Target, an ASCH domain-containing protein from Nostocales: MKALSVRQPWAWAIIYALKNVENRGWPIHYRGDILIHAAKTCTKKEYQVAEEFGHCMGVVIPELISLRRGQVIGIVTIVDCQFSQVASGWGMPGQYHWKLENPREITPIPYIGQLGIFEVPDDLVREAIAHNQI

Starting nanobody, numbered sequentially along the chain: QVQLQESGGGLVQPGGSLRLSCAASGLTIDRSLMSWYRQAPGKERELVATTAGGGLFIQYADSVKGRFTISRDNAKNTVSLQMNSLKPEDTAVYYCNLRTFRNRRIPDYWGQGTQVTVSS

This is the structural model for those sequences.
């Protein structure tokens, strides 16, 4: 199943805080479900910068130590991709806005992330989904 | 009622400096994304700079990085843009923008704009 690595706390915000735009410097043509992988690396400074932005969006960000990292944490659906010079909601100016819908958590899957879009074995994903639904 | 009032625009020679200011009323900016945008004739409005909250989150357009500095004064409820080493291509109407979480929404507020002209 396709996966995308996202740095914390942004990965958390996609799954739990209705962050419905992923900002990238490159467009995506894929449409459908994608796994959200929380990247392993997150510095205290990166966390504090993102916390400031989250507060402006009305979101209370969990403490850094409580955020999952190096794991697949959920599934979201990519429904559109548009470039915008102007901010809109979670969308940052001058970037491709990957429009996201239907965020849902799964039982976390420890996994080494990669740059860009990568694959996670389907049997691991089915097991994590089945466990969460039961 | 939220209002944004820009000031500091004008005519300046290439290599000169200007300082734009944006005063907000109707809410405090300490939990807001404050931005400067610009629009030249016949072009789309584009980001110049953005700052959030306590000022740790800062973003600049590549075309102004190193020449422009965004700053905020939450006590005065203002955001400023120091523009140095100005070029003719910086000529545009500059707009202040405020985005914040309010009443379960994330509304945008815009100023009326201030003209910056860089010309001999």
């Amino acid at each position: 199943m396709k996966a995308l690595s996202v740095r914390q706390p942004w990965a958390w915000a996609i799954i739990y805080a209705l962050k419905n735009v992923e900002n990238r410097g490159w467009p995506i043509h894929y449409r459908g479900d994608i796994l959200i992988h929380a990247a392993k690396t997150c510095t205290k400074k990166e966390y504090q910068v993102a916390e400031e932005f989250g507060h402006c969006m009305g979101v209370v960000i969990p403490e850094l130590i409580s955020l999952r990292r190096g794991q697949v944490i959920g599934i979201v659906t990519i429904v559109d991709c548009q470039f915008s010079q102007v901010a809109s909601g979670w969308g940052m100016p001058g970037q491709y806005h990957w429009k996201l819908e239907n965020p849902r958590e799964i039982t976390p899957i420890p996994y080494i992330g990669q740059l860009g879009i990568f694959e996670v074995p389907d049997d691991l994903v089915r097991e994590a989904i089945a466990h969460n639904q039961i | 009622q939220v209002q944004l009032q820009e000031s500091g625009g004008g005519l300046v020679q290439p290599g000169g400096s200007l300082r734009l200011s944006c005063a907000a009323s109707g809410l405090t900016i300490d939990r807001s994304l404050m931005s400067w945008y610009r629009q030249a004739p016949g072009k789309e409005r584009e980001l110049v700079a953005t700052t959030a909250g306590g000022g740790l989150f800062i973003q600049y357009a590549d075309s102004v990085k190193g020449r422009f500095t965004i700053s905020r004064d939450n006590a005065k409820n203002t955001v400023s843009l120091q523009m140095n080493s100005l070029k003719p291509e910086d000529t545009a109407v500059y707009y202040c923008n405020l985005r914040t979480f309010r009443n379960r929404r994330i509304p945008d507020y815009w100023g009326q704009g201030t003209q910056v002209t860089v010309s001999s």

All structures and outcomes here were computed, and none was tested by experiment.

## Mutant 1: position 101

Replacing F with Y at position 101, in the binder's CDR3, left predicted affinity essentially unchanged. Both rings lay against target M57 and G58, and both residues kept a backbone hydrogen bond with target C56. The hydroxyl apparently added little, and the starting design remained the parent.

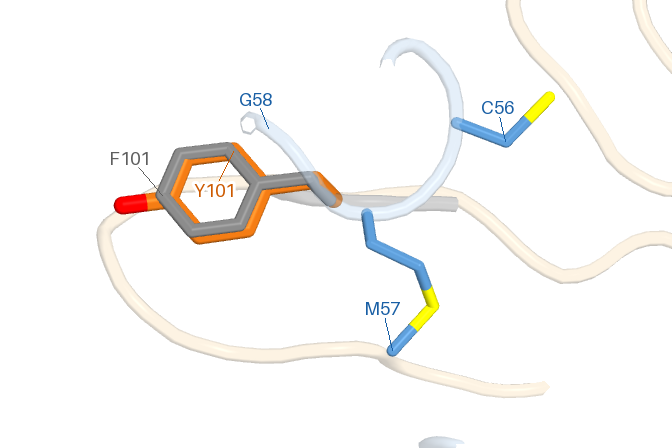
F to Y at position 101 beside target C56, M57 and G58, with the old side chain gray, the new one orange and the target blue. Each close-up shows one of several predicted models, with close polar atoms joined by dashes; the description keeps to bonds found in a majority of the models.

## Mutant 2: positions 57 and 106

With F to P at position 57 (CDR2) and I to F at position 106 (CDR3), the mutant ranked worse and was dropped. In the parent, F57 contacted target V49, F53 and M92 and hydrogen-bonded through its backbone to target E52, while I106 met target M57. The mutant could not be placed reliably. Proline lacks both an aromatic ring and a backbone NH, which may have contributed.

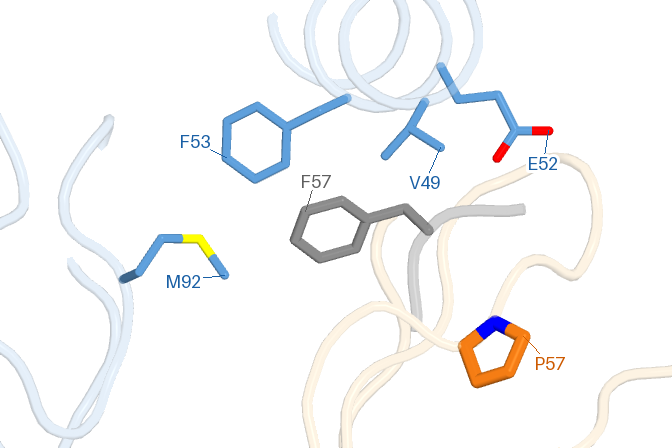
F to P at position 57, overlaid on the parent's pose near target V49, E52, F53 and M92.

## Mutant 3: positions 52 and 54

A to N at position 52 and G to W at position 54, both in CDR2, sent predicted affinity sharply down, so the parent stayed. Binder A52 had grazed target E52 and C56, and the binder's G54 backbone had bonded to that glutamate. Larger residues may have crowded the loop, but no dependable pose emerged to show it.

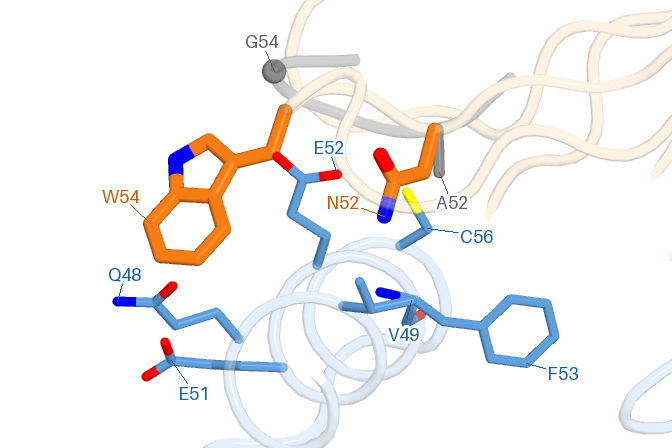
A to N at position 52 and G to W at position 54, overlaid on the parent's pose near target E52, F53 and C56.

## Mutant 4: positions 57, 99 and 101

This mutant combined F to Y at position 57, R to K at position 99 and F to W at position 101. It ranked far worse and was discarded. All three sites had contacted the target, with CDR3's R99 resting on target A87 and bonding to the G89 backbone. The mutant's placement was too uncertain to explain the loss.

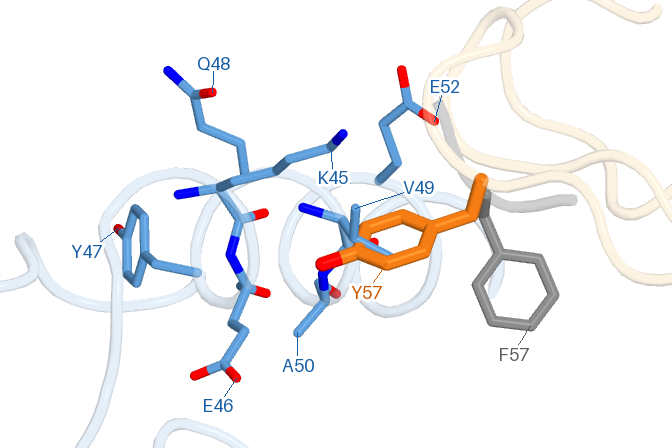
F to Y at position 57, overlaid on the parent's pose near target K45 to A50 and E52.

## Mutant 5: position 33

L to F at position 33, in CDR1, raised predicted affinity and gave a new parent. Leucine had contacted target F53 and C56, and phenylalanine also reached M57. The larger ring probably covered this hydrophobic helix face more fully, outweighing the lost backbone bond between binder F101 and target C56.

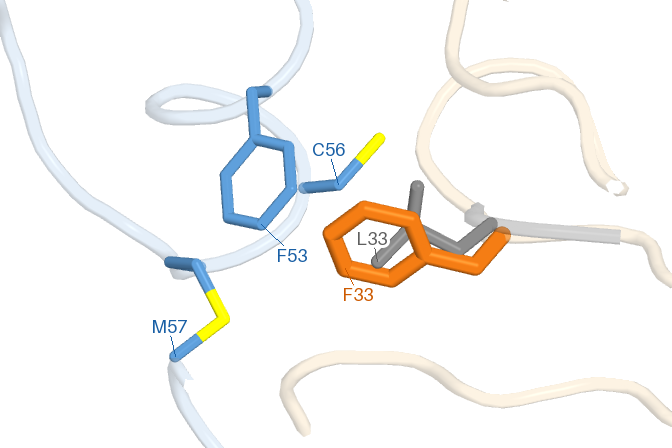
L to F at position 33 with target F53, C56 and M57.

## Mutant 6: positions 54 and 99

After G to H at position 54 and R to T at position 99, predicted affinity fell, and neither was kept. Histidine preserved the backbone bond to target E52. Threonine made no lasting contact where arginine had reached target A87 and G89, a plausible but unisolated cause.

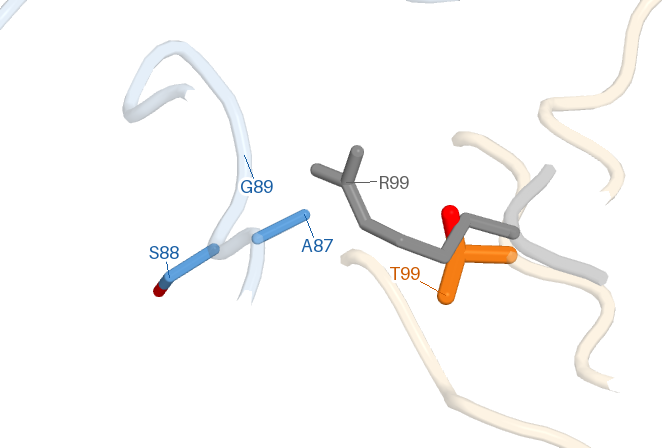
R to T at position 99 with target A87, S88 and G89.

## Mutant 7: positions 57 and 99

F to I at position 57 with R to N at position 99 ranked worse, leaving the parent in place. Isoleucine kept target F53 and M92 but lost V49, and asparagine bonded to the backbone of target A87 instead of G89. Binder F33 also traded target C56 and M57 for A87 and M92, suggesting a shift away from the helix.

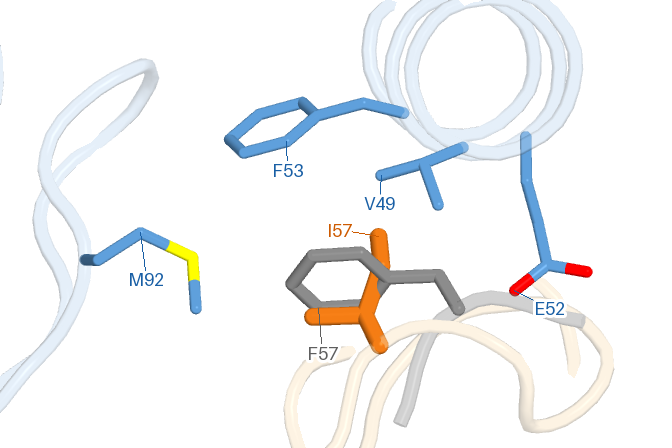
F to I at position 57 with target V49, E52, F53 and M92.

## Mutant 8: positions 57 and 108

Pairing F to Y at position 57 with D to Q at position 108 raised predicted affinity, and both were carried forward. Tyrosine retained phenylalanine's contacts, and binder L56 gained target V49. In CDR3, glutamine brushed target V86 and A87, where aspartate had no stable partner. A neutral amide may suit that uncharged loop better, though the replacements were not tested separately.

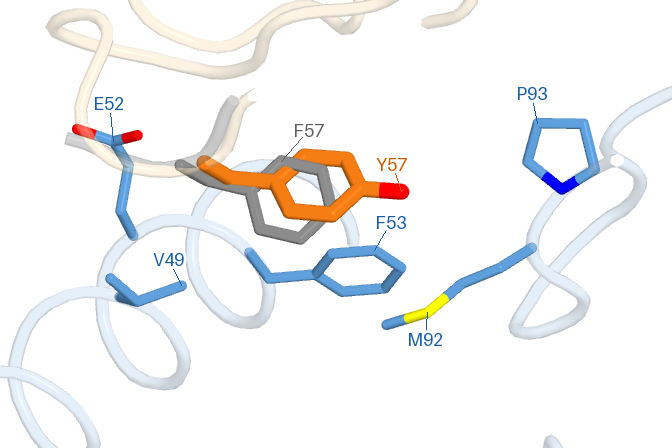
F to Y at position 57 with target V49, E52, F53, M92 and P93.

## Mutant 9: positions 99, 101 and 106

CDR3 received R to L at position 99, F to Y at position 101 and I to T at position 106. The mutant ranked better and became the parent. Leucine stayed against target A87 and S88 without arginine's bond to G89, tyrosine kept target M57 and G58, and threonine reached target G89 as well as M57. Elsewhere, binder R31 gained contact and a hydrogen bond with target H55, and the binder's L47 backbone bonded to target Q85. The benefit may therefore have been spread across the interface.

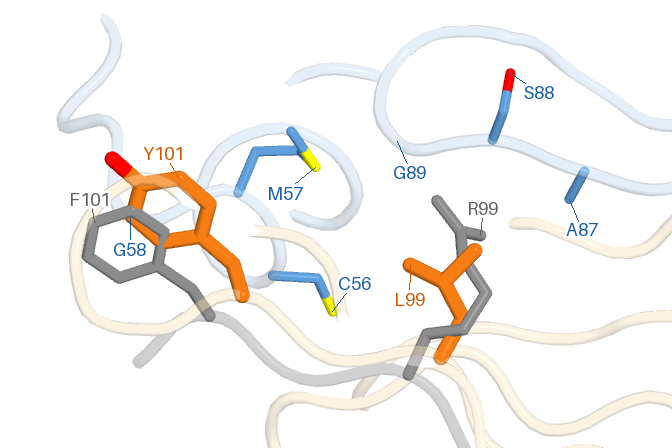
R to L at position 99 and F to Y at position 101 with target C56 to G58 and A87 to G89.

## Mutant 10: positions 55 and 56

With G to R at position 55 and L to F at position 56, predicted affinity rose, and both were adopted. These CDR2 residues kept their backbone bonds to target E52, and phenylalanine covered target Q48, V49 and E52 as leucine had, perhaps more broadly. The loop seemed to resettle, with binder A52 meeting target E52 and binder G53 taking over G54's bond to it. Hydrogen bonds from binder R31 to target H55 and binder Q59 to target P93 were lost.

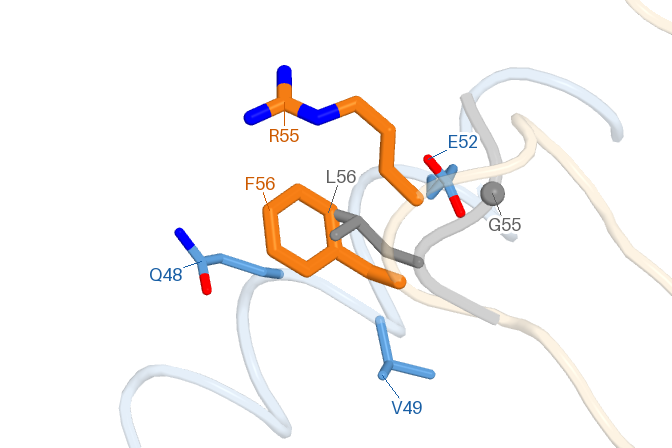
G to R at position 55 and L to F at position 56 with target Q48, V49 and E52.

## Mutant 11: positions 31, 53 and 56

R to Y at position 31, G to Y at position 53 and F to L at position 56 together ranked far worse and were rejected. Binder positions 31 and 56 kept their partners. Binder Y53 contacted target E52, H55 and C56 and hydrogen-bonded to H55, but glycine's backbone bond to E52 disappeared, as did binder T50's contact with target P93. The added bulk may have disturbed the loop's fit.

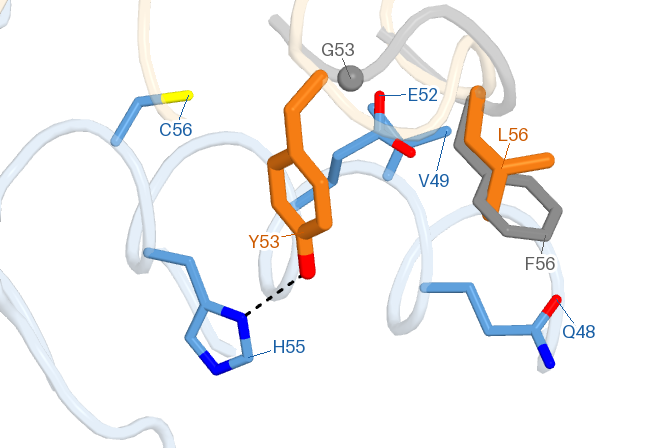
G to Y at position 53 and F to L at position 56 with target Q48, V49, E52, H55 and C56.

## Mutant 12: position 53

G to P at position 53, alone, lowered predicted affinity steeply, so glycine stayed. No trustworthy pose was found. Proline cannot donate the backbone hydrogen bond that glycine made to target E52, and its rigidity may also have distorted the loop.

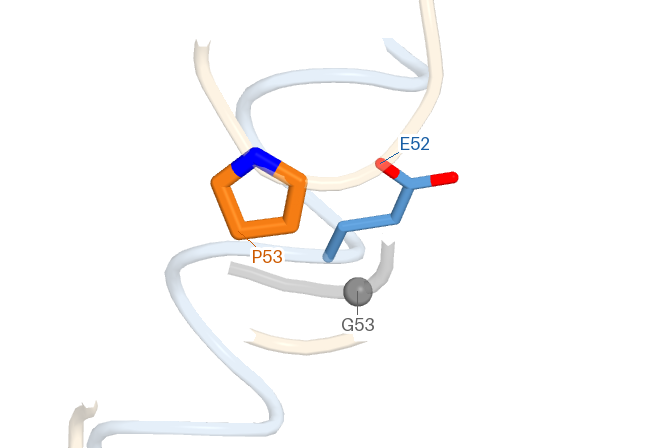
G to P at position 53 with target E52.

## Mutant 13: positions 52, 57 and 59

The replacements were A to E at position 52, Y to L at position 57 and Q to I at position 59. The mutant ranked far worse and was set aside, its binding mode unresolved. Binder A52 had rested against target E52, so a glutamate there may have been repelled. Losing the ring against target V49, F53 and M92 could also have mattered, whereas binder Q59 had only skimmed target M92 and P93.

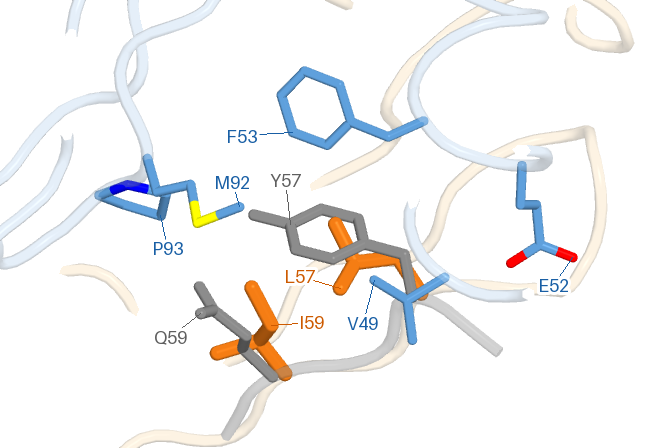
Y to L at position 57 and Q to I at position 59, overlaid on the parent's pose near target V49, F53, M92 and P93.

## Mutant 14: positions 54, 101 and 106

G to I at position 54, Y to L at position 101 and T to I at position 106 caused a large fall in predicted affinity, and none was retained. Binder I106 kept threonine's contacts, but L101 only grazed target M57 and G58, where the ring had rested. Binder A52 and G53 also lost their hold on target E52, so either loop could have been responsible.

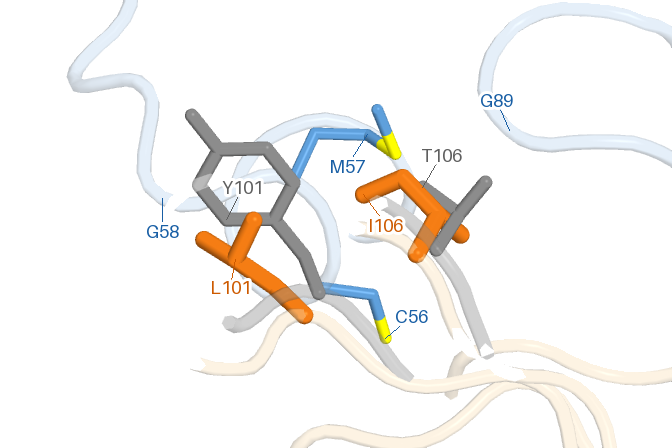
Y to L at position 101 and T to I at position 106 with target C56, M57, G58 and G89.

## Mutant 15: positions 33 and 99

Carrying F to V at position 33 and L to P at position 99, this mutant ranked far worse and was dropped. It could not be positioned with confidence. Valine may have been too short to replace the ring against target F53, C56 and M57, and proline may have bent CDR3 where leucine had met target A87 to G89.

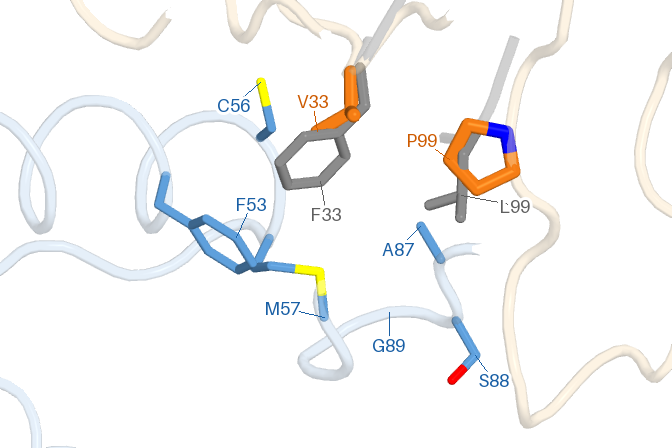
F to V at position 33 and L to P at position 99, overlaid on the parent's pose near target F53, C56, M57 and A87 to G89.

## Mutant 16: position 59

Q to L at position 59 ranked about level with the parent, which was kept. Glutamine had lightly touched target M92 and P93, and leucine brushed only P93, consistent with a peripheral site.

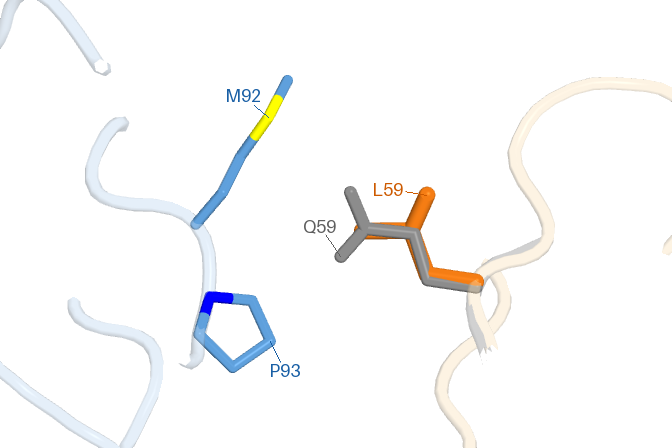
Q to L at position 59 with target M92 and P93.

## Mutant 17: positions 57 and 99

Following Y to S at position 57 and L to R at position 99, predicted affinity fell sharply, and the parent stood. No reliable complex was obtained. Serine was probably too small to span target V49, F53 and M92 as tyrosine had. Arginine had fitted beside target A87 in earlier parents, pointing tentatively to serine as the cause.

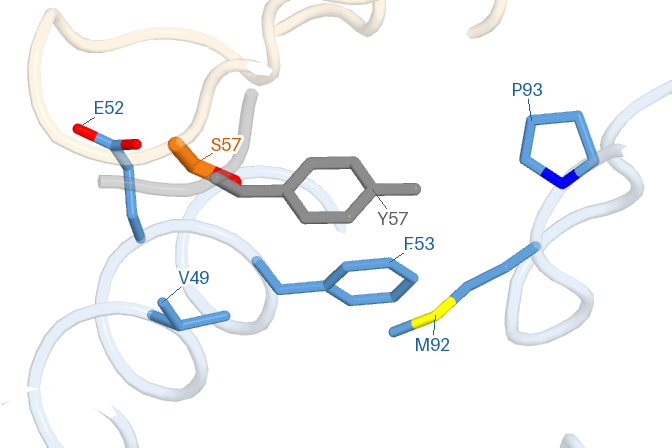
Y to S at position 57, overlaid on the parent's pose near target V49, E52, F53, M92 and P93.

## What the predictions favored

Mutant 10 was the best design overall, ranking far better than the start with a confidently modelled interface: QVQLQESGGGLVQPGGSLRLSCAASGLTIDRSFMSWYRQAPGKERELVATTAGGRFYIQYADSVKGRFTISRDNAKNTVSLQMNSLKPEDTAVYYCNLLTYRNRRTPQYWGQGTQVTVSS

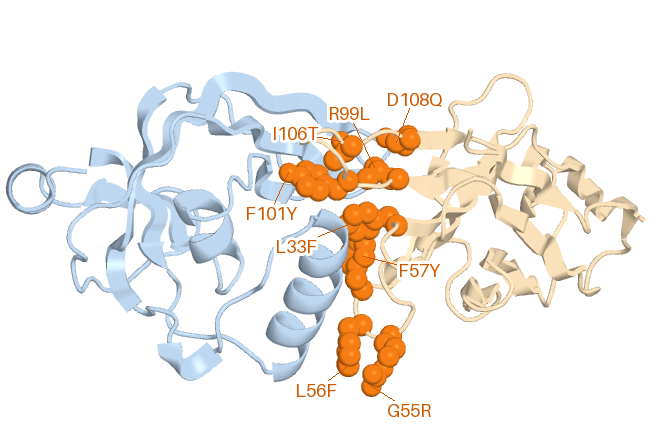
The final complex, with the target pale blue, the binder pale orange and side chains differing from the start as orange spheres.

The predictions favored aromatic binder residues along the target's helix: F33 against F53, C56 and M57; F56 against Q48, V49 and E52; Y57 against V49, F53 and nearby M92; and F or Y at position 101 against M57 and G58. Of the retained replacements, only L to F at position 33 was shown to help alone.

Target E52 was held by backbone hydrogen bonds from binder positions 53, 55, 56 and 57, with small residues favored at 52 to 54. The target's V86 to G89 loop was met by uncharged binder residues L99, T106 and Q108, with Q108 bonding to the A87 backbone in the final model. Framework Y37 and W110 supported them, while binder L47 and T50 covered target P93.

The predictions disfavored proline at binder position 53. On the less direct evidence of combined replacements, they also disfavored larger residues at 52 to 54, negative charge beside target E52, threonine, asparagine or proline at 99, and loss of the rings at 33, 57 or 101.